The target is a bacterial DUF2023 domain-containing protein. Its site combines helical surfaces, strands and a short loop, and the binder is an antibody Fv. Both the structures and the changes in binding described here come from computation, with nothing measured in the laboratory.

Target sequence: MATERIIPGEIRIFLNHIYEFKKGVRNMVLYTMSREHEEFAIRRLKNQKISYMIQEVGTNKINLFFGKPECMEAMRHIIIRPLNQLSAEEDFILGAMLGYDLCQQCKRYCNKKEGIKIAV

Starting design: VH: EVQLVQSGAEVKKPGASVKVSCKASGYTSTNYFFHWVRQAPGQGLEWIGYITLSGGFTTYRRKFQGRVTMTADTSTSTVYMELSSLRSEDTAVYYCARDGPVWQPSTYLDYWGQGTLVTVSS VL: DVQVTQSPSSLSASVGDRVTITCRSSQSLLHDNGKNYLSWYLHKPGKAPQLLIYEASNRASGVPDRFSGSGSGTDFTLTISSLQPEDFATYYCQQSYDDLYTFGQGTKVEIK

Structure prediction before any mutation:
Amino acid sequence: MATERIIPGEIRIFLNHIYEFKKGVRNMVLYTMSREHEEFAIRRLKNQKISYMIQEVGTNKINLFFGKPECMEAMRHIIIRPLNQLSAEEDFILGAMLGYDLCQQCKRYCNKKEGIKIAV
Amino acid sequence: EVQLVQSGAEVKKPGASVKVSCKASGYTSTNYFFHWVRQAPGQGLEWIGYITLSGGFTTYRRKFQGRVTMTADTSTSTVYMELSSLRSEDTAVYYCARDGPVWQPSTYLDYWGQGTLVTVSS
Amino acid sequence: DVQVTQSPSSLSASVGDRVTITCRSSQSLLHDNGKNYLSWYLHKPGKAPQLLIYEASNRASGVPDRFSGSGSGTDFTLTISSLQPEDFATYYCQQSYDDLYTFGQGTKVEIK
Repeated sequence: MATERIIPGEIRIFLNHIYEFKKGVRNMVLYTMSREHEEFAIRRLKNQKISYMIQEVGTNKINLFFGKPECMEAMRHIIIRPLNQLSAEEDFILGAMLGYDLCQQCKRYCNKKEGIKIAV
Repeated sequence: EVQLVQSGAEVKKPGASVKVSCKASGYTSTNYFFHWVRQAPGQGLEWIGYITLSGGFTTYRRKFQGRVTMTADTSTSTVYMELSSLRSEDTAVYYCARDGPVWQPSTYLDYWGQGTLVTVSS
Repeated sequence: DVQVTQSPSSLSASVGDRVTITCRSSQSLLHDNGKNYLSWYLHKPGKAPQLLIYEASNRASGVPDRFSGSGSGTDFTLTISSLQPEDFATYYCQQSYDDLYTFGQGTKVEIK
């Protein structure tokens, strides 16, 4: 009997991120996915010799960073806290390294410096 | 300093199981692979498999599948290897070892535990 | 599985000798990132193995410069340029090209 594999949508997205990275479109990727796919992701990245880091998000999800070794080395010094607890500066650095639009990152930064603490 | 400290020597009867521990000093638990390697008397090094501390993901050499179980306790930075249905040829020194850092993908075993002698005798 | 085979299985040598050990892989260990995933270890009875060479030719931290690694693809060599008393040991090559790591059978270097 032939066995048919169904590839989950999160896995297809992950594999596309690897493809884009290997083609040089991106130097670093951040992808949040279900922990049920952690094993597949780790095995694939390890086998393809791609630098990565994993940060747990609660009990059910992971933040998966992967990319060039220089990017991962920098990231391991910056992401020592959950992503929602990064300083405005750390958050800006992360967005810049991910290649997000500079003007949008600057607006985000300014909003964080003037956020809830200054609304009073 | 990185240190891997293993549990003490064990003497077992054929058919029993053994569980060896390996505690890593000063690690965060999520970004390293831990390997188990053994050496029987008069033999070379034999790779058994690896485990991650995050998620407990394992890969075993086929020879050991069905008899080996590796587990991890992230709260204590400790990995375990349990080998069941022991035979006399399982008498060996069992080592845990750490891969290099995952953010610099150079896959080599740079830190090793002191080894745990497991003796299986009738 | 990727197999690695060492030659010779043993050798006798004197202090000061040049020693050469070879390791041959059943398939290429050269990855498309340009690196060869082959390591060399030293192992003495009663001690843990010690990493000597990684990625075919890089000396690990603290390893004396008399140890050198060379080769690419399927054929690799560990050279000890001038054997010292502490170098009498068993040497292993190890592939990490895939997930299922493999050690060579070992080369025992003994006092002549």

Residues are numbered sequentially along each chain. On the target, a helix presents Arg35, Glu38, Ile42, Arg43 and Lys46, the loop carries Lys49, and a strand continues through Ser51, Tyr52 and Ile54. Another helical stretch contributes Pro69, Glu73 and Arg76.

Round 1 concerns heavy-chain p.Thr52Tyr, which greatly improves predicted affinity over the starting design. In CDR-H2, the threonine only grazes target Ile42, whereas the tyrosine rests against it, suggesting that the larger ring covers this hydrophobic spot better. Heavy-chain Phe33 gives up its own contact with that isoleucine, and light-chain Asp99 gains a salt bridge to target Lys46. The variant becomes the running best.

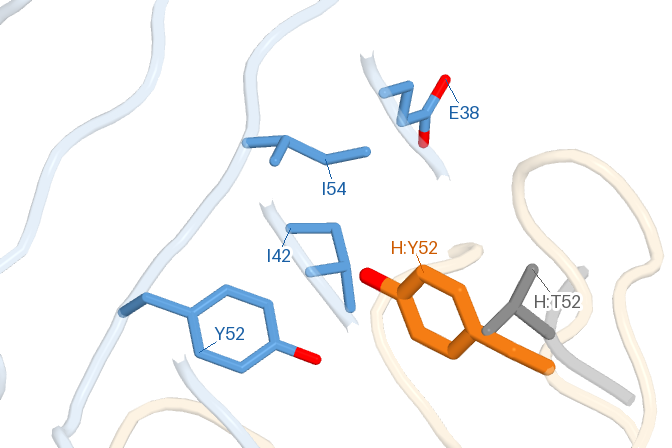
Heavy-chain p.Thr52Tyr, with the old side chain in gray, the new one in orange, and target Glu38, Ile42, Tyr52 and Ile54 in blue. In every panel, a dashed line is a polar contact in that particular model; the description keeps to bonds found in a majority of the models.

Round 2 combines heavy-chain p.Gly55Leu and p.Asp99Ala with light-chain p.Ser96Pro. By the model's reckoning, this variant binds far more weakly than the running best. The CDR-H2 leucine settles against target Glu38, but the CDR-H3 alanine removes a negative charge near target Lys46, and the CDR-L3 proline loses the serine's backbone hydrogen bond to target Lys49. Heavy-chain Val102 also loses its packing and backbone pairing with target Tyr52. No single replacement can be blamed, and none is kept.

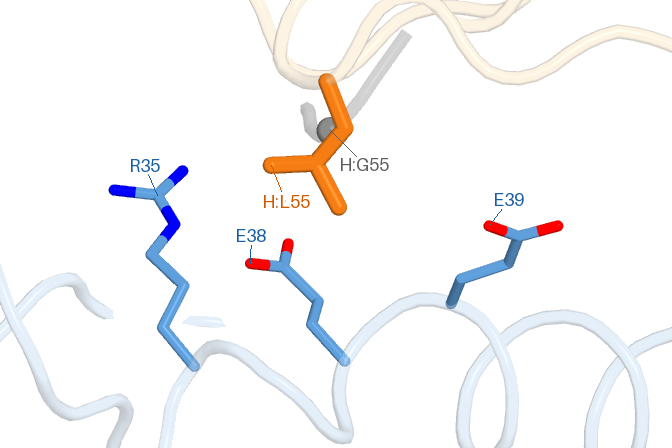
Heavy-chain p.Gly55Leu beside target Arg35, Glu38 and Glu39.

When it comes to heavy-chain p.Gln104Pro, in round 3, predicted binding gets worse. The CDR-H3 glutamine lightly brushes target Pro69 and Glu73, and proline makes fuller contact with the former. However, heavy-chain Val102 and Trp103 lose backbone hydrogen bonds to target Tyr52 and Ser51, respectively. Proline's restricted backbone probably disturbs the loop's alignment with the target strand. Glutamine stays.

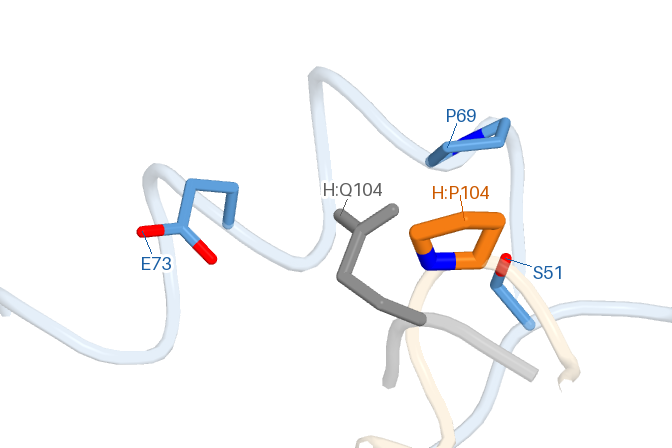
Heavy-chain p.Gln104Pro with target Ser51, Pro69 and Glu73.

Once heavy-chain p.Thr30His, p.Tyr52Ile and p.Val102Arg are introduced in round 4, the Fv is predicted to become a weaker binder. Neither residue at CDR-H1 position 30 engages the target steadily. The isoleucine loses the tyrosine's contact with target Ile42, while the arginine preserves the valine's contacts with target Tyr52 and adds a hydrogen bond. Hydrogen bonds to target Glu38 and Ile54 disappear elsewhere. Losing the ring may contribute, although its effect is not isolated, and the set is dropped.

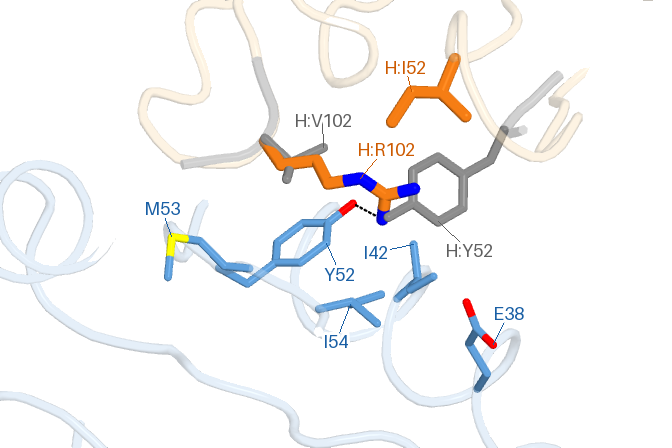
Heavy-chain p.Val102Arg and p.Tyr52Ile with target Glu38, Ile42, Tyr52, Met53 and Ile54.

In round 5, modeling suggests that, upon light-chain p.Asp99Trp, the binder loses affinity. The CDR-L3 tryptophan spreads across target Arg43, Lys46 and Asn47 but cannot reproduce the aspartate's salt bridge to the lysine, which also loses its hydrogen bond with light-chain Tyr101. Charge pairing appears to be worth more here than added surface, and aspartate is retained.

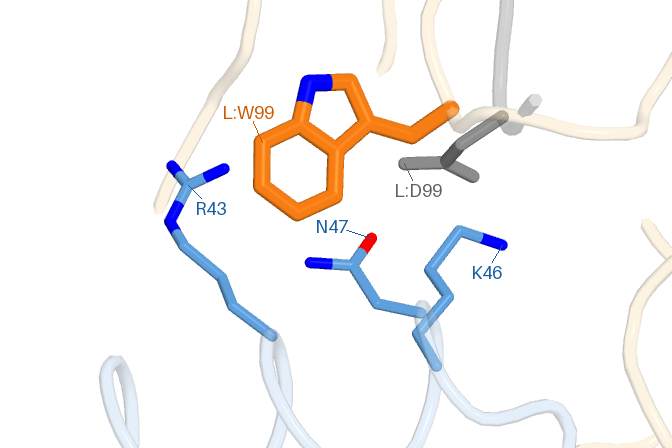
Light-chain p.Asp99Trp near target Arg43, Lys46 and Asn47.

In round 6, heavy-chain p.Tyr52Met leaves the modeled hold on the target looser than that of the running best. Methionine still contacts target Ile42, but hydrogen bonds elsewhere to target Glu38, Lys46 and the Tyr52 backbone are lost. Touching the isoleucine thus seems insufficient, and a rigid ring may support the surrounding interface better than a flexible chain. Tyrosine stays.

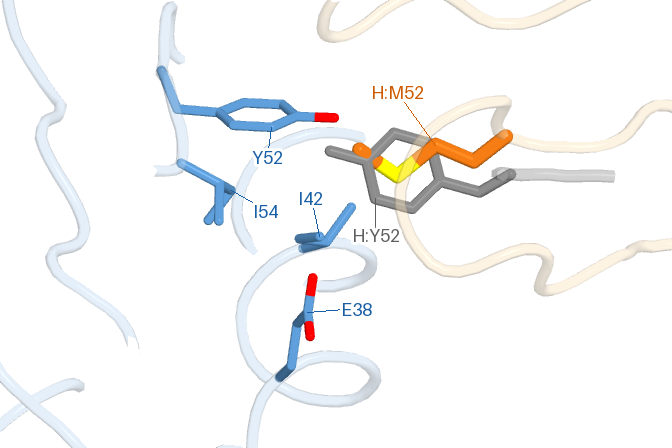
Heavy-chain p.Tyr52Met with target Glu38, Ile42, Tyr52 and Ile54.

Round 7 concerns heavy-chain p.Phe33Leu and p.Thr58Ile with light-chain p.Ser96Arg, which together sharply weaken predicted affinity. Beforehand, the CDR-H1 phenylalanine lies against target Lys46, while the CDR-H2 threonine and CDR-L3 serine make backbone hydrogen bonds to target Arg43 and Lys49, respectively. The variant cannot be placed reliably on the target, so there are no new contacts to explain the result. It is set aside.

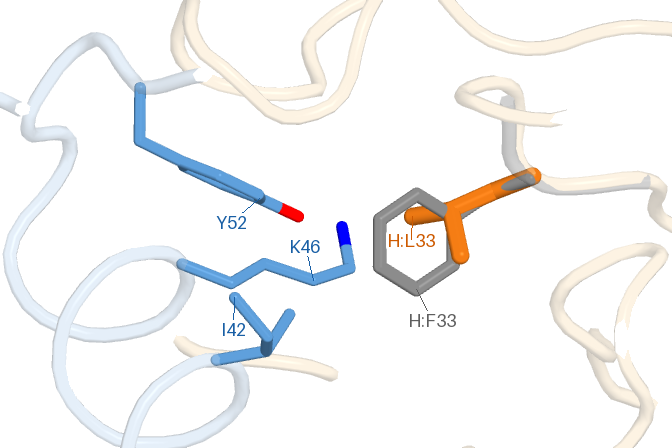
Heavy-chain p.Phe33Leu, overlaid on the earlier design's pose, with target Ile42, Lys46 and Tyr52.

Round 8 joins heavy-chain p.Trp103Phe to light-chain p.Tyr37Phe and p.Asp99Ser. The model rates this variant a much weaker binder than the running best. The CDR-H3 phenylalanine still meets target Met53 and Arg76, and the CDR-L1 phenylalanine still meets target Lys49. However, CDR-H3 loses backbone hydrogen bonds to target Ser51 and Tyr52, and the serine forfeits the salt bridge to target Lys46. Either loss could matter, and none of the replacements is carried forward.

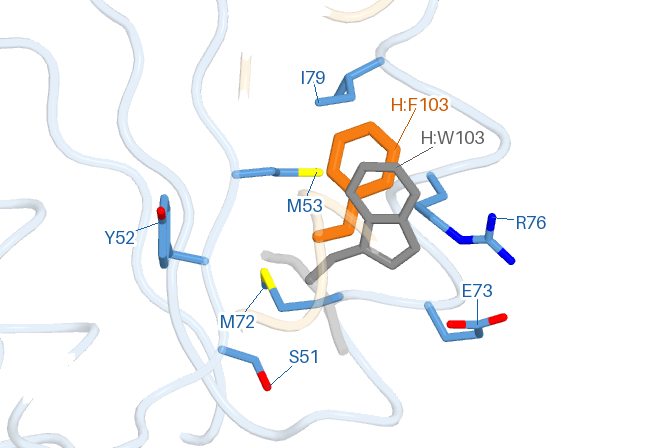
Heavy-chain p.Trp103Phe among target residues including Ser51, Tyr52, Met53 and Arg76.

As for heavy-chain p.Pro105Ala, in round 9, predicted binding gets better. Alanine keeps the proline's contacts with target Lys49 and Ser51, adds target Ile50, and forms a backbone hydrogen bond to that serine. Unlike proline, alanine has an amide hydrogen to donate, which plausibly helps CDR-H3 fit against the strand. This variant becomes the running best.

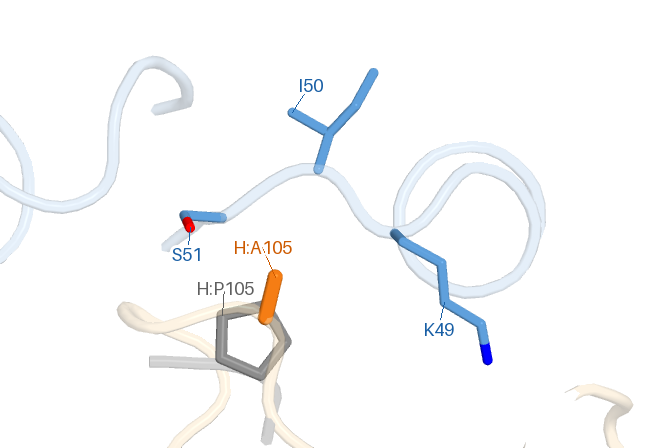
Heavy-chain p.Pro105Ala beside target Lys49, Ile50 and Ser51.

Once round 10 introduces heavy-chain p.Ser54Arg and p.Thr107Ala with light-chain p.Tyr97Ile, the Fv is predicted to bind more tightly. The CDR-H2 serine hydrogen-bonds to target Arg35 and Glu38. The longer arginine lies against target Ile54 and forms salt bridges with target Glu38 and Glu56, which may outweigh its closeness to the like charge of target Arg35. The CDR-H3 alanine and CDR-L3 isoleucine only skim target Lys49, and the latter loses a backbone hydrogen bond to it. Elsewhere, heavy-chain Tyr52 gains a hydrogen bond to target Tyr52 and light-chain Asn33 gains one to target Lys49, while heavy-chain Asn31 loses its bond to target Ile54. Credit belongs to the set, and all three replacements enter the running best.

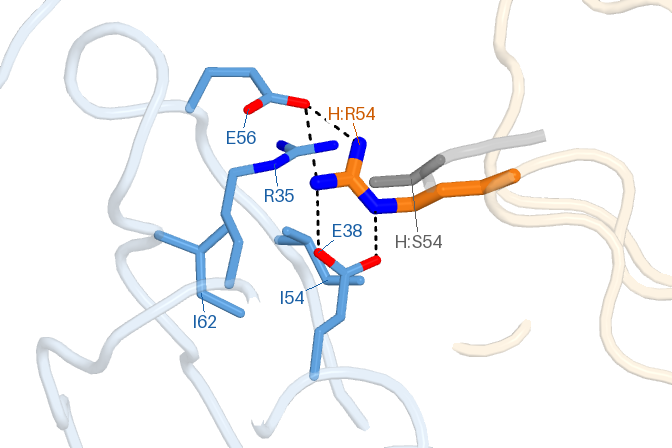
Heavy-chain p.Ser54Arg with target Arg35, Glu38, Ile54, Glu56 and Ile62.

Modeling in round 11 suggests that, with light-chain p.Tyr37Trp, the binder loses affinity. Either ring lies against target Lys49, but light-chain Asn33 loses its hydrogen bond to that residue's backbone, while light-chain Asp32 gains a salt bridge to target Lys22. The bulkier ring may shift CDR-L1, although this exchange does not clearly explain the decline. Tyrosine is retained.

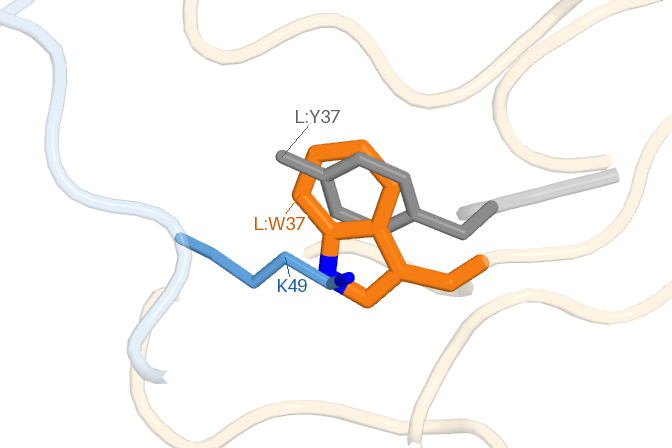
Light-chain p.Tyr37Trp beside target Lys49.

In round 12, heavy-chain p.Phe33Asp loosens the predicted hold relative to the running best. Aspartate trades packing against target Lys46 for a salt bridge, but the lysine loses its bridge to light-chain Asp99 and its contact with heavy-chain Tyr50, meeting heavy-chain Tyr52 and Phe57 instead. The new acid seems merely to displace an existing charge partner at the cost of an aromatic ring. Phenylalanine stays.

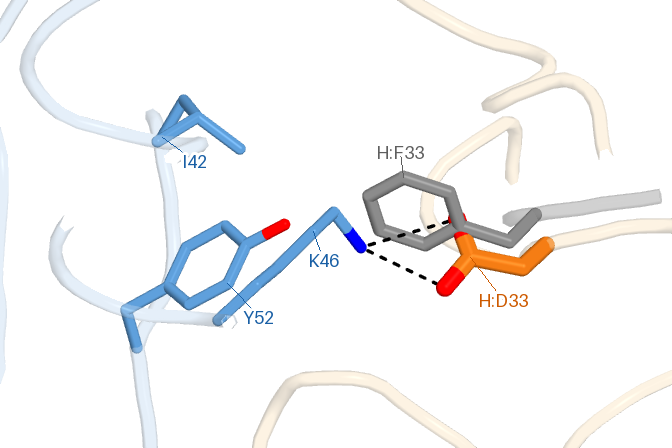
Heavy-chain p.Phe33Asp with target Ile42, Lys46 and Tyr52.

Round 13 concerns heavy-chain p.Val102Lys and p.Trp103Gln with light-chain p.Asp99Trp, a combination that greatly weakens predicted affinity. In the running best, the two heavy-chain residues pair with the backbone of target Tyr52, and the aspartate bridges to target Lys46. No dependable arrangement of the complex emerges for the variant, so disruption of both anchors is only a possible explanation. The set is discarded.

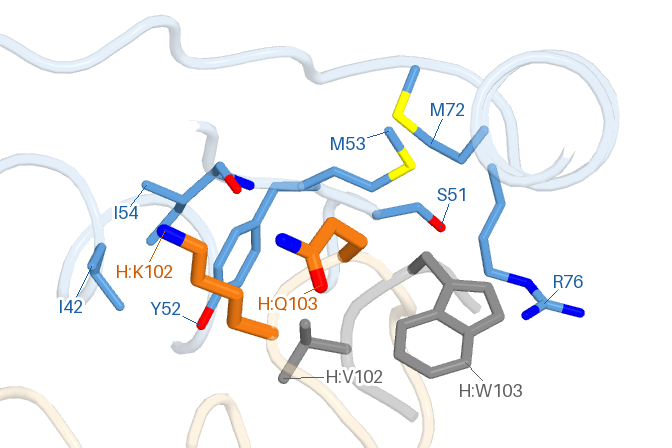
Heavy-chain p.Trp103Gln and p.Val102Lys, overlaid on the earlier design's pose, with target residues including Ser51, Tyr52, Met53 and Arg76.

In round 14, by the model's reckoning, the heavy-chain p.Trp103Phe variant binds about as well as the running best. Phenylalanine keeps the backbone hydrogen bond to target Ser51 and the packing against target Arg76, while losing hydrogen bonds to target Tyr52 and Glu73. A smaller aromatic ring apparently suffices. This hints that the replacement alone does not account for round 8, although the backgrounds differ. Tryptophan is retained.

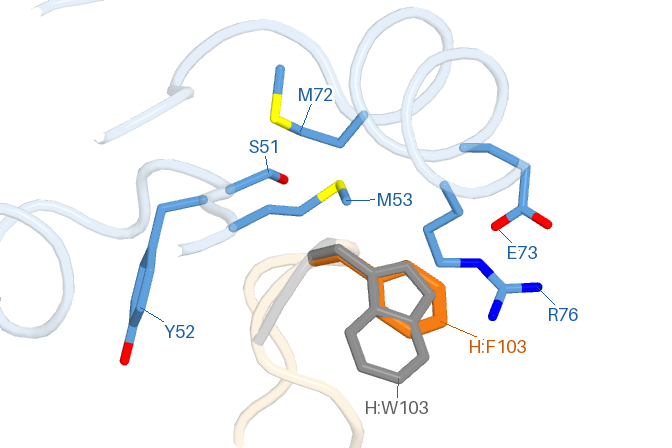
Heavy-chain p.Trp103Phe with target Ser51, Tyr52, Met53, Met72, Glu73 and Arg76.

The best design overall is that of round 10, carrying heavy-chain p.Thr52Tyr, p.Ser54Arg, p.Pro105Ala and p.Thr107Ala with light-chain p.Tyr97Ile. Its interface is modeled with confidence, and its predicted binding is far better than that of the starting design.

Final design: VH: EVQLVQSGAEVKKPGASVKVSCKASGYTSTNYFFHWVRQAPGQGLEWIGYIYLRGGFTTYRRKFQGRVTMTADTSTSTVYMELSSLRSEDTAVYYCARDGPVWQASAYLDYWGQGTLVTVSS VL: DVQVTQSPSSLSASVGDRVTITCRSSQSLLHDNGKNYLSWYLHKPGKAPQLLIYEASNRASGVPDRFSGSGSGTDFTLTISSLQPEDFATYYCQQSIDDLYTFGQGTKVEIK

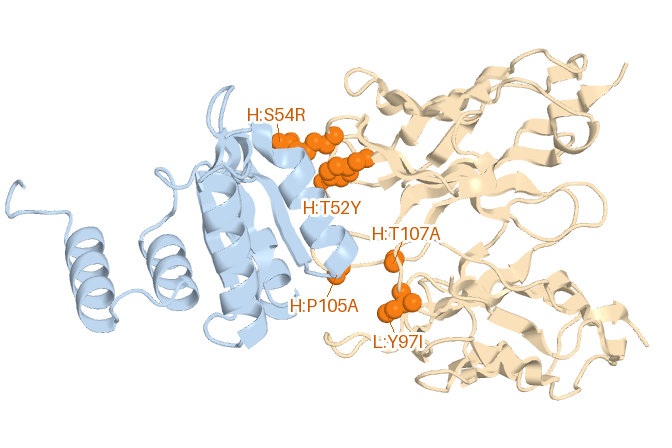
The whole final complex, with the target in pale blue, the binder in pale orange, and side chains that differ from the start as orange spheres.

Against the target's helix, the predictions favor tyrosine at heavy-chain position 52, covering target Ile42, over threonine or methionine. They favor surrounding target Lys46 with aromatic heavy-chain Phe33 and Tyr50 and acidic Asp99 from each chain. Arginine at heavy-chain position 54 appears to suit target Glu38 and Glu56, although it is tested only in combination.

Along the target's strand, the predictions favor a CDR-H3 free to make backbone hydrogen bonds, with heavy-chain Val102 paired to target Tyr52, tryptophan or phenylalanine at 103, and alanine at 105. They disfavor proline at heavy-chain positions 104 and 105, aspartate at heavy-chain position 33, and tryptophan at light-chain positions 37 and 99. In general, they favor added contact that leaves the existing backbone pairing and salt bridges in place.